Mutations in an antibody Fv designed against the sulfur carrier protein ThiS

The target was bacterial ThiS, a small sulfur carrier in thiamine biosynthesis. The site lay mainly along its C-terminal strand and glycine-rich tail, together with a neighbouring strand and loops. All structures and binding effects described here were computed, and none was measured.

Target sequence: MKVIINGEPREVSARTVFALLEELGLPPGRIVVEQNAAIVRRDAYQDAPVREGDILELVRIVGGG

Starting Fv: VH: QVQLVQSGAEVKKPGSSVKVSCKASGGNFLLFAISWVRQAPGQGLEWMGWIFPILDLANYAQKFQGRVIITADESSNTAYMELNSLKSEDTAVYYCAKILTSYNRRLGELSIRGMDIWGQGTMVTVSS VL: DIVLTQTPLSLPVSLGDQASISCRSSQSLVGRYGGSALHWYLQKPGQSPKLLIYKASNRYSGVPDRFSGSGSGTDFTLKISRVEAEDLGVYFCSQNGDEEIYTFGAGTKLELK

Predicted starting complex, target first:
């Protein structure tokens, strides 16, 4: 299916937010997810569906300079 | 304006625990990163750890690992720092502080930086 | 842990003087985008610390332009072009170049001669 991740089109196989993070190699405990302009809480990642045309912001916390 | 208000001063005996609260007002607490820093009398600043409430993600200074627990309650916009097995050298003012962040949408990155808003401090005295 | 060494530990001044405070890091603080994860605070007597400078040279909102930060990597300087009475107190540098860990320098007390 096709989704937009951080402003870029991507082809993905995942059907949940949790599976999407795994497919992308992103650690779920350190990624904030906004799906279609709504925050998805970490405890909902396993049950939150990913659908064709979803707009996702995957926000990674970083330190340093 | 973001403000952080801490719980009142405490007097504790060695071997006990203390739990200091830090209530946020203004801004969106869920999106804050909250740090805890202490200062013994006449001494410098010592970082203890931080929490990022939206992820329930906490990180601790090695010195305090195993003795400090940092938590947050989103319903009350309050962060907590609990320090266990208190010793006299734990006598200090304990501060909470909001970490300054900036977001880079292109990279999907939320950078953590210095500590821009500080609570008023909570004096914890450990004495027999 | 990354150690920050501040010099001097005490800096006596007269009002109107230029002041310069050094912070040296045991490891490079340069991040993935070339900035340095070094921050400066002022703690006035009886008050909480206040952020002055973040990422070596960025003045925080509301901080007067007489404060400037410079340096990169391991050597950093805070300058006050004309010291005012409200600038007296203890200055701390702090770093988070190890992304998840903060440390502080020991502080520099800016005080009247």
């Amino acid at each position: 299916m096709k989704v937009i991740i951080n402003g870029e089109p991507r082809e993905v196989s995942a059907r949940t937010v949790f599976a999407l993070l795994e497919e992308l190699g992103l650690p779920p405990g350190r990624i904030v997810v906004e799906q279609n302009a709504a925050i998805v809480r970490r405890d909902a990642y396993q049950d939150a569906p990913v659908r064709e045309g979803d707009i996702l912001e995957l926000v990674r916390i970083v330190g340093g300079g | 304006q973001v403000q952080l208000v801490q719980s009142g001063a405490e007097v504790k005996k060695p071997g006990s625990s203390v739990k200091v609260s830090c209530k946020a007002s203004g801004g969106n607490f869920l999106l804050f990163a909250i740090s805890w820093v202490r200062q013994a009398p006449g001494q410098g600043l010592e970082w203890m750890g931080w929490i990022f409430p939206i992820l329930d993600l906490a990180n601790y200074a090695q010195k305090f690992q195993g003795r400090v627990i940092i938590t947050a309650d989103e319903s009350s916009n309050t962060a907590y720092m609990e320090l266990n097995s208190l010793k006299s050298e734990d006598t200090a003012v304990y501060y909470c502080a909001k970490i300054l962040t900036s977001y880079n949408r292109r990279l999907g990155e939320l950078s953590i930086r210095g500590m821009d808003i500080w609570g008023q401090g909570t004096m914890v005295t450990v004495s027999s | 842990d990354i150690v920050l060494t501040q010099t001097p530990l005490s800096l006596p001044v007269s009002l109107g003087d230029q002041a310069s405070i050094s912070c040296r890091s045991s490891q490079s603080l340069v991040g993935r985008y070339g900035g340095s994860a070094l921050h400066w605070y002022l703690q006035k007597p009886g008050q909480s610390p206040k952020l002055l400078i973040y990422k070596a040279s960025n003045r925080y909102s509301g901080v007067p332009d007489r404060f400037s930060g410079s340096g990169s990597g391991t050597d950093f300087t805070l300058k006050i072009s004309r010291v005012e009475a409200e600038d007296l107190g203890v200055y701390f540098c702090s770093q988070n170049g190890d992304e998840e860990i903060y440390t502080f320098g020991a502080g520099t007390k800016l005080e009247l001669k």

Binder residues carry the prefix H: (heavy chain) or L: (light chain), and target residues have none. Numbering is sequential along each chain and follows no antibody scheme. Each trial was made from, and compared with, the best design so far, called the working design.

In trial 1, H:p.Phe52Asp made the Fv far less likely to bind, by the model. In CDR-H2, H:Phe52 had rested against Val32 and Ile61, whereas the aspartate reached only Ile61. Replacing an aromatic ring with a short, charged group probably left this hydrophobic patch poorly covered and made the carboxylate costly to bury.

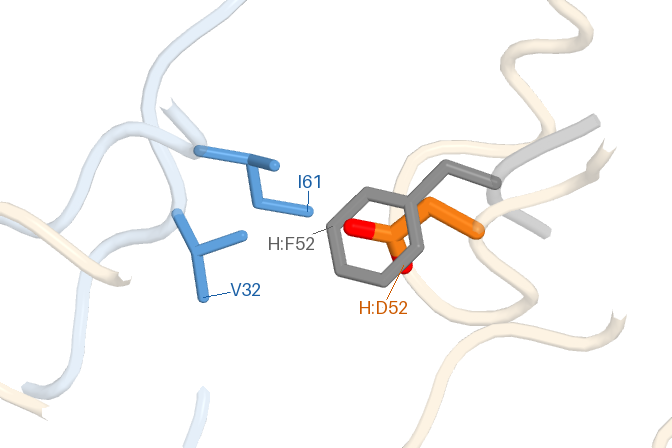
H:p.Phe52Asp beside Val32 and Ile61, with the old side chain in gray, the new one in orange and target residues in blue. Each close-up shows one of several predicted models, with close polar atoms joined by dashes; a bond that most other predictions lack is treated as absent in the text.

Trial 2, L:p.Gly97Ser, left predicted affinity about the same. Glycine and serine at this CDR-L3 position both merely grazed Gly64, so the hydroxyl apparently added little. The starting Fv remained the working design.

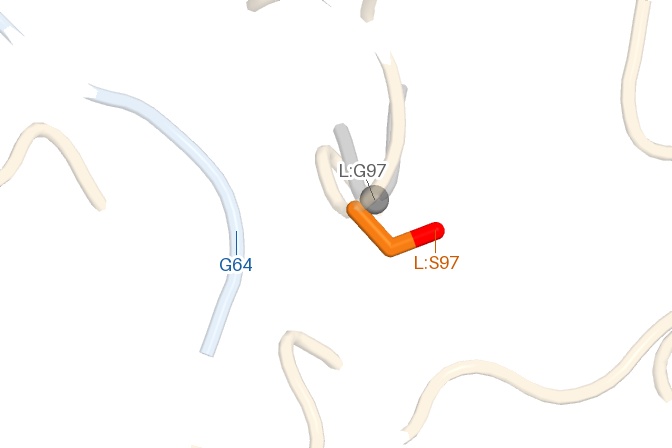
L:p.Gly97Ser near Gly64.

In trial 3, H:p.Pro53Ile + H:p.Ile54Leu + L:p.Asn96His came out level in the prediction and was not kept. Neither residue at H:53 made steady target contact, and H:Leu54 covered Val32 and Ile39 as the similarly nonpolar isoleucine had. L:His96 lost the backbone hydrogen bond to Gly64, with no evident net cost.

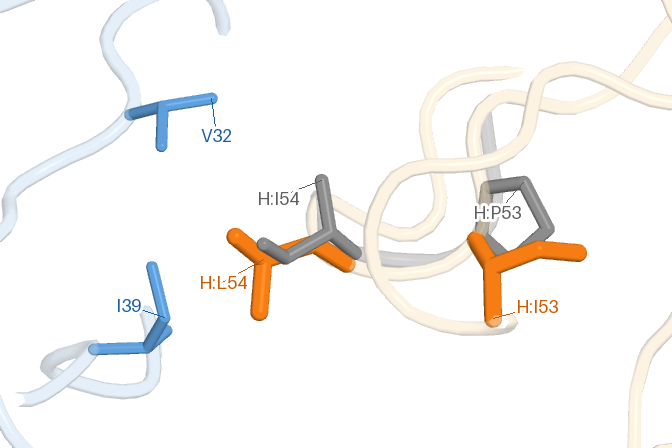
H:p.Ile54Leu and H:p.Pro53Ile with Val32 and Ile39.

Trial 4 combined H:p.Leu55Asn + H:p.Gly108Leu + L:p.Lys55Asn and performed much like the working design in silico. H:Leu55 had nestled against Arg30, Ile31 and Val32. The asparagine instead lay against Arg41 and hydrogen-bonded to Tyr45, while a backbone bond to Arg42 persisted. H:Leu108 kept its backbone bond to Arg60 and also met Asn6, L:Asn55 loosened contact with Gly65, and H:Asp56 gained a salt bridge to Arg41. The new contacts may have offset the lost ones. None of these mutations was retained.

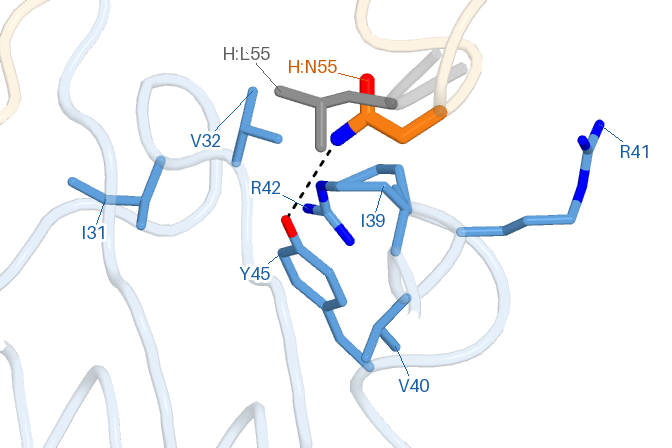
H:p.Leu55Asn among Ile31, Val32, Arg41, Arg42 and Tyr45, with the old binder laid onto the new pose.

With H:p.Ser111Arg + L:p.Val30Leu + L:p.Glu100Met, trial 5 came out ahead in the prediction. In CDR-H3, H:Ser111 had only brushed Val62. The arginine lay along Val62 and Gly65 and hydrogen-bonded to the backbone of Gly63, a natural fit for a glycine tail that offers mostly backbone to bind. L:Met100 exchanged the glutamate's salt bridge with Arg30 for close contact with Arg30, Ile61, Val62 and Gly63. Position L:30 stayed clear of the target. This trial alone could not apportion the gain, and all three mutations entered the working design.

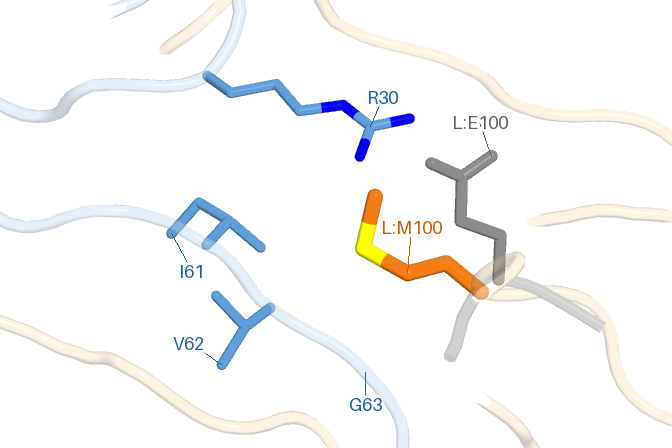
L:p.Glu100Met with Arg30, Ile61, Val62 and Gly63.

Predicted affinity was lower in trial 6, H:p.Leu30Trp + H:p.Ile54Tyr + H:p.Leu55Asp. H:Trp30 reached Ile39, where the leucine had just skimmed Arg41. H:Tyr54 kept Ile39 but lost Val32, and H:Asp55 gave up Arg30, Ile31 and Val32 while forming a salt bridge with Arg42. An exposed ion pair may have been poor compensation for uncovering the Val32 patch, although no single mutation could be blamed.

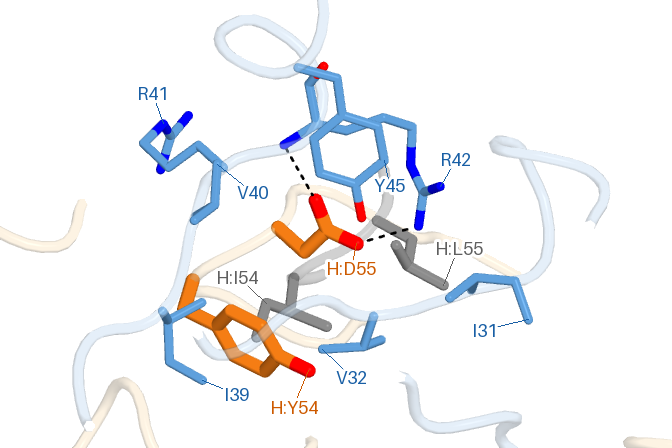
H:p.Leu55Asp and H:p.Ile54Tyr near Val32, Ile39, Arg41 and Arg42.

Trial 7, the reversion L:p.Met100Glu, made no appreciable difference to the prediction. The salt bridge with Arg30 returned in place of the methionine's broader contacts. Either chemistry seemed to serve here, suggesting that methionine was not the main source of the gain in trial 5. The working design kept L:Met100.

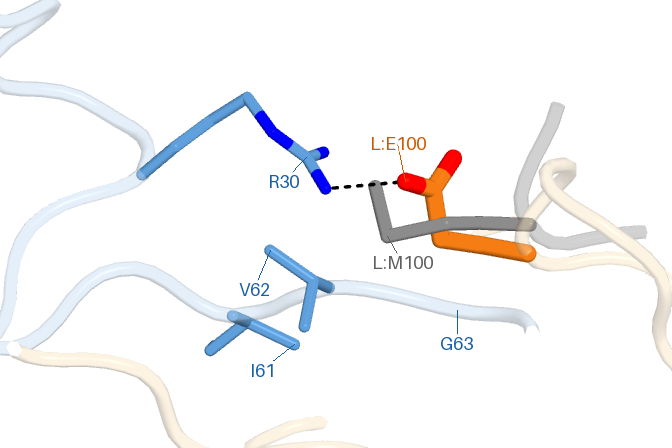
L:p.Met100Glu with Arg30, Ile61, Val62 and Gly63.

In trial 8, H:p.Arg111Asn underperformed in silico. The asparagine still touched Val62 but lost Gly65 and the hydrogen bond to Gly63. Like the original serine, it was probably too short to follow the tail. This single mutation supported H:Arg111 as a contributor to the earlier gain, and the arginine stayed.

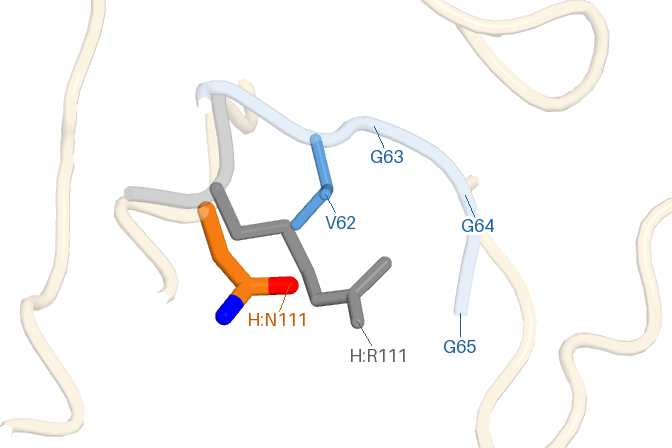
H:p.Arg111Asn beside Val62, Gly63, Gly64 and Gly65.

H:p.Ala33Ile, in trial 9, was more likely to bind, by the model. The CDR-H1 alanine had made no steady target contact, but the isoleucine reached Ile61. H:Ile112 also settled against Ile61, while H:Leu110 drew away from it and L:Met100 left Arg30. The larger nonpolar side chain plausibly filled space beside Ile61, and it joined the working design.

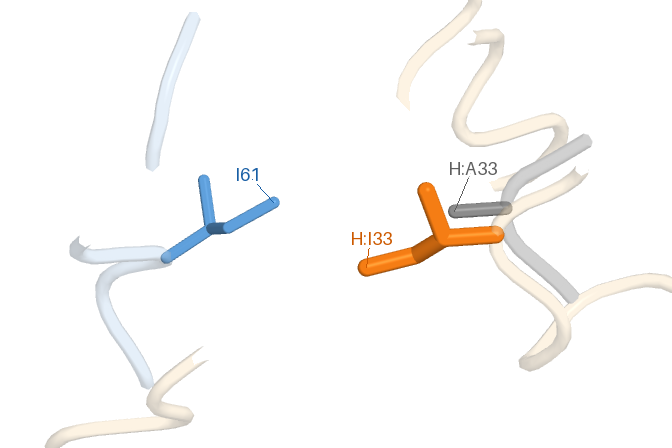
H:p.Ala33Ile next to Ile61.

Trial 10 introduced L:p.Gly35Ile, and predicted affinity hardly moved. The CDR-L1 glycine had been at the fringe of Gly65, and the isoleucine found no lasting partner. H:Arg111 and H:Ile112 gained contacts with the tail as L:Gly97 lost a backbone bond to Gly64, changes that may have balanced out. The mutation was set aside.

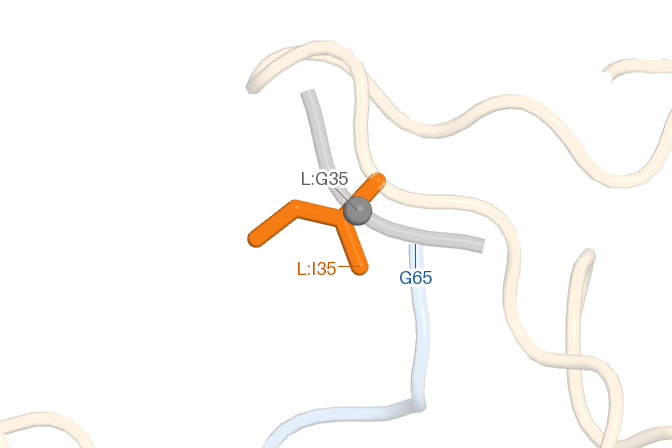
L:p.Gly35Ile near Gly65.

In trial 11, H:p.Leu30Trp + H:p.Leu110Val + L:p.Gly31Ser came out behind in the prediction. H:Trp30 made no steady contact this time. H:Val110 preserved the backbone bonds to Arg60 and Val62 and also touched Val59, while L:Ser31 hydrogen-bonded to the Gly64 backbone. Elsewhere, the bonds from H:Arg111 to Gly63 and from H:Tyr103 to Glu57 disappeared. These losses may have outweighed the new tail contacts, but the mutation responsible was not isolated.

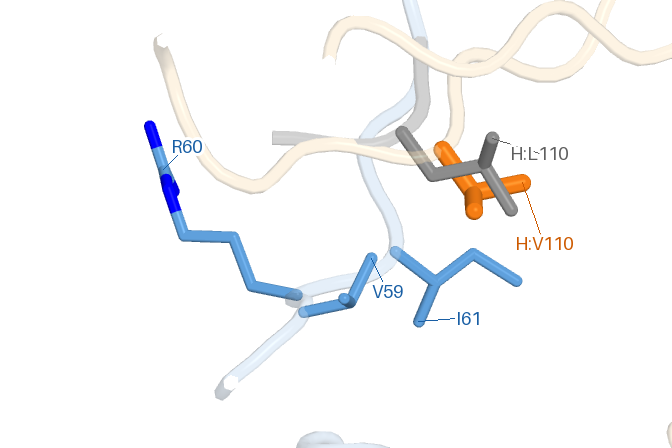
H:p.Leu110Val alongside Val59, Arg60 and Ile61.

For trial 12, L:p.Ile101Thr, the model found binding about as likely as before. Neither side chain at this CDR-L3 position engaged the target, which probably explained the indifference. The working design was unchanged.

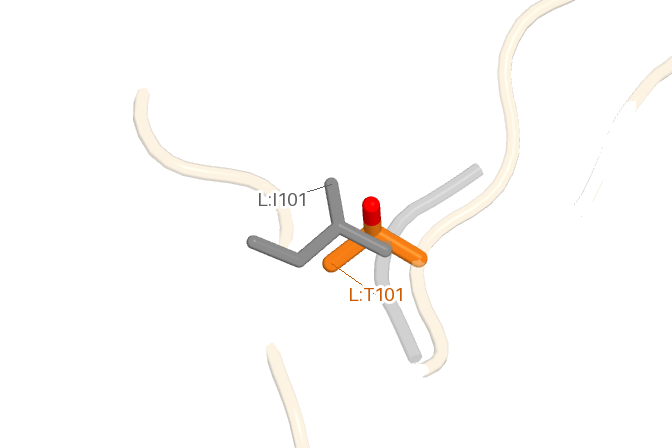
L:p.Ile101Thr, with no target residue close enough to be drawn.

Trial 13, H:p.Tyr103Arg + H:p.Arg113Ile + L:p.Asp98Val, was on a par with the working design in silico. H:Tyr103 had hydrogen-bonded to Glu57 and leaned on Val59. The arginine kept Val59 and formed salt bridges with Glu34 and Glu57, as suits an acidic edge. The other mutations removed faint contacts with the tail, and H:Ile33 slipped off Ile61. The added charge pairing brought no net benefit in this combination, which was not adopted.

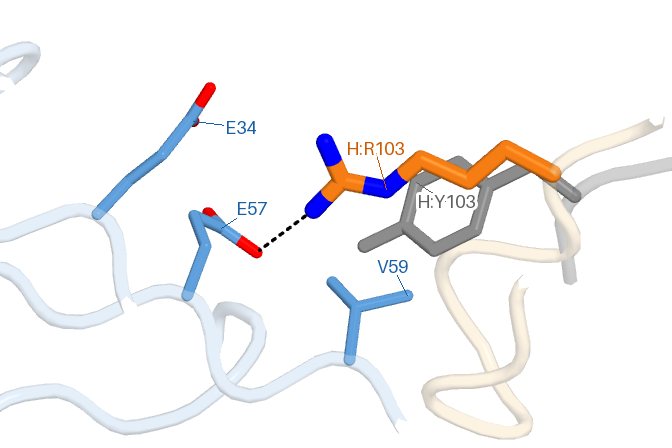
H:p.Tyr103Arg with Glu34, Glu57 and Val59.

In trial 14, H:p.Asp56Tyr + H:p.Arg105Asn + H:p.Arg106Gly gave a similar predicted affinity and was not carried forward. H:Asn105 lost the arginine's salt bridge to Glu57, H:Gly106 lost a slight contact with Glu8, and H:Tyr56 stayed as marginal to Arg42 as the aspartate had been. The Glu57 salt bridge thus appeared dispensable, at least in this setting.

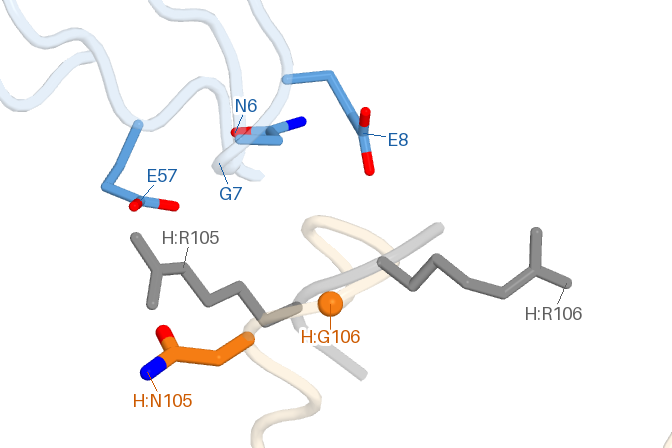
H:p.Arg105Asn and H:p.Arg106Gly near Asn6, Gly7, Glu8 and Glu57.

The model rated trial 15, H:p.Ile33Val + H:p.Leu110Gly + L:p.Ser36Gly, less likely to bind. H:Val33 still met Ile61, but H:Ile112 no longer did. H:Gly110 retained the backbone bonds to Arg60 and Val62, and L:Gly36 remained at the margin of Gly65. Thinner cover of Ile61 or a more flexible CDR-H3 could have been responsible, and the trial did not distinguish between them.

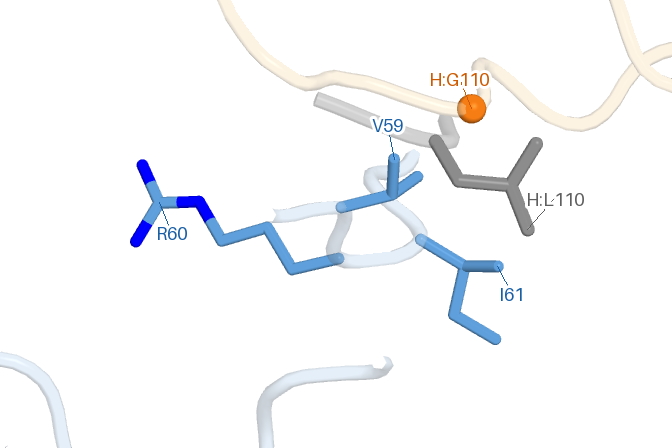
H:p.Leu110Gly alongside Val59, Arg60 and Ile61.

L:p.Ser36Asn, in trial 16, came out neither ahead nor behind in the prediction. The serine's faint contact with Gly65 vanished, as did the backbone bond from L:Gly97 to Gly64, suggesting that neither contributed much. The serine was kept.

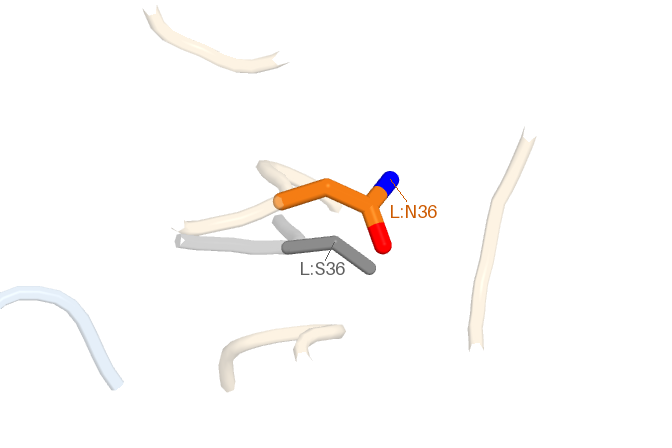
L:p.Ser36Asn, with no target residue close enough to be drawn.

In trial 17, H:p.Leu55Gln + H:p.Gly108Ser + L:p.Gly31Pro had a far lower predicted affinity. H:Gln55 still touched Val32 and hydrogen-bonded to Tyr45 and the Ile31 backbone, but lost the leucine's contacts with Arg30 and Arg42. H:Ser108 kept the backbone bond to Arg60, and L:Pro31 lost a slight contact with Gly65. In addition, H:Ile33 left Ile61, H:Ile54 left Val32, and the H:Arg105 salt bridge broke. Loosening around both hydrophobic residues may explain the drop. Polarity at H:55 was not a sufficient explanation, since asparagine had been tolerated in trial 4, and proline could also have distorted CDR-L1.

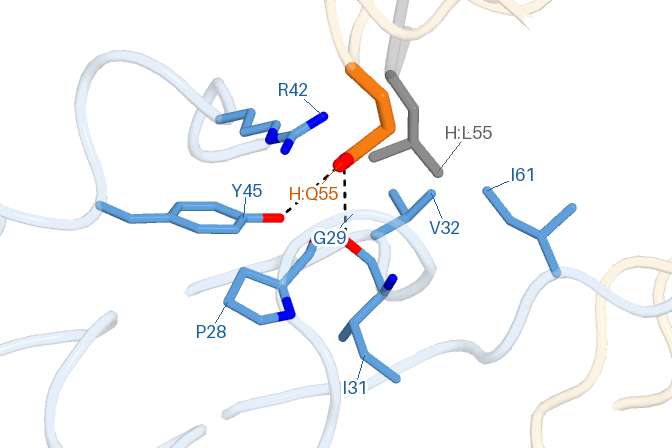
H:p.Leu55Gln among Ile31, Val32, Arg42, Tyr45 and Ile61.

The best design overall was that of trial 9, carrying H:p.Ala33Ile + H:p.Ser111Arg + L:p.Val30Leu + L:p.Glu100Met. It far outperformed the starting Fv in silico, and its interface was predicted with confidence.

Final Fv: VH: QVQLVQSGAEVKKPGSSVKVSCKASGGNFLLFIISWVRQAPGQGLEWMGWIFPILDLANYAQKFQGRVIITADESSNTAYMELNSLKSEDTAVYYCAKILTSYNRRLGELRIRGMDIWGQGTMVTVSS VL: DIVLTQTPLSLPVSLGDQASISCRSSQSLLGRYGGSALHWYLQKPGQSPKLLIYKASNRYSGVPDRFSGSGSGTDFTLKISRVEAEDLGVYFCSQNGDEMIYTFGAGTKLELK

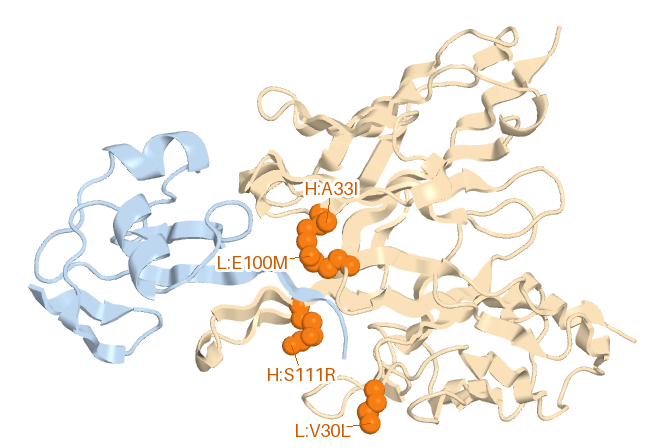
The final complex, with the target in pale blue, the binder in pale orange and side chains that differ from the start as orange spheres.

Overall, the predictions favored nonpolar cover of Val32 and Ile61, provided by an aromatic ring at H:52 and isoleucine at H:33, with H:Trp50, H:Ile54, H:Leu55 and H:Ile112 around them. They also favored a long hydrogen-bond donor, arginine, at H:111 to follow the glycine tail. CDR-H3 paired with the target strand through backbone bonds from H:108, H:110 and H:112 to Arg60 and Val62. Leucine remained the preferred residue at H:110, although its replacements were tried only in combination. There was more latitude at L:100, where methionine and glutamate both served, in the residues facing Glu57, and at peripheral light-chain positions. The predictions argued most clearly against aspartate at H:52 and a short side chain at H:111. More tentatively, they argued against giving up nonpolar contact around Val32 and Ile61 in exchange for surface salt bridges or hydrogen bonds.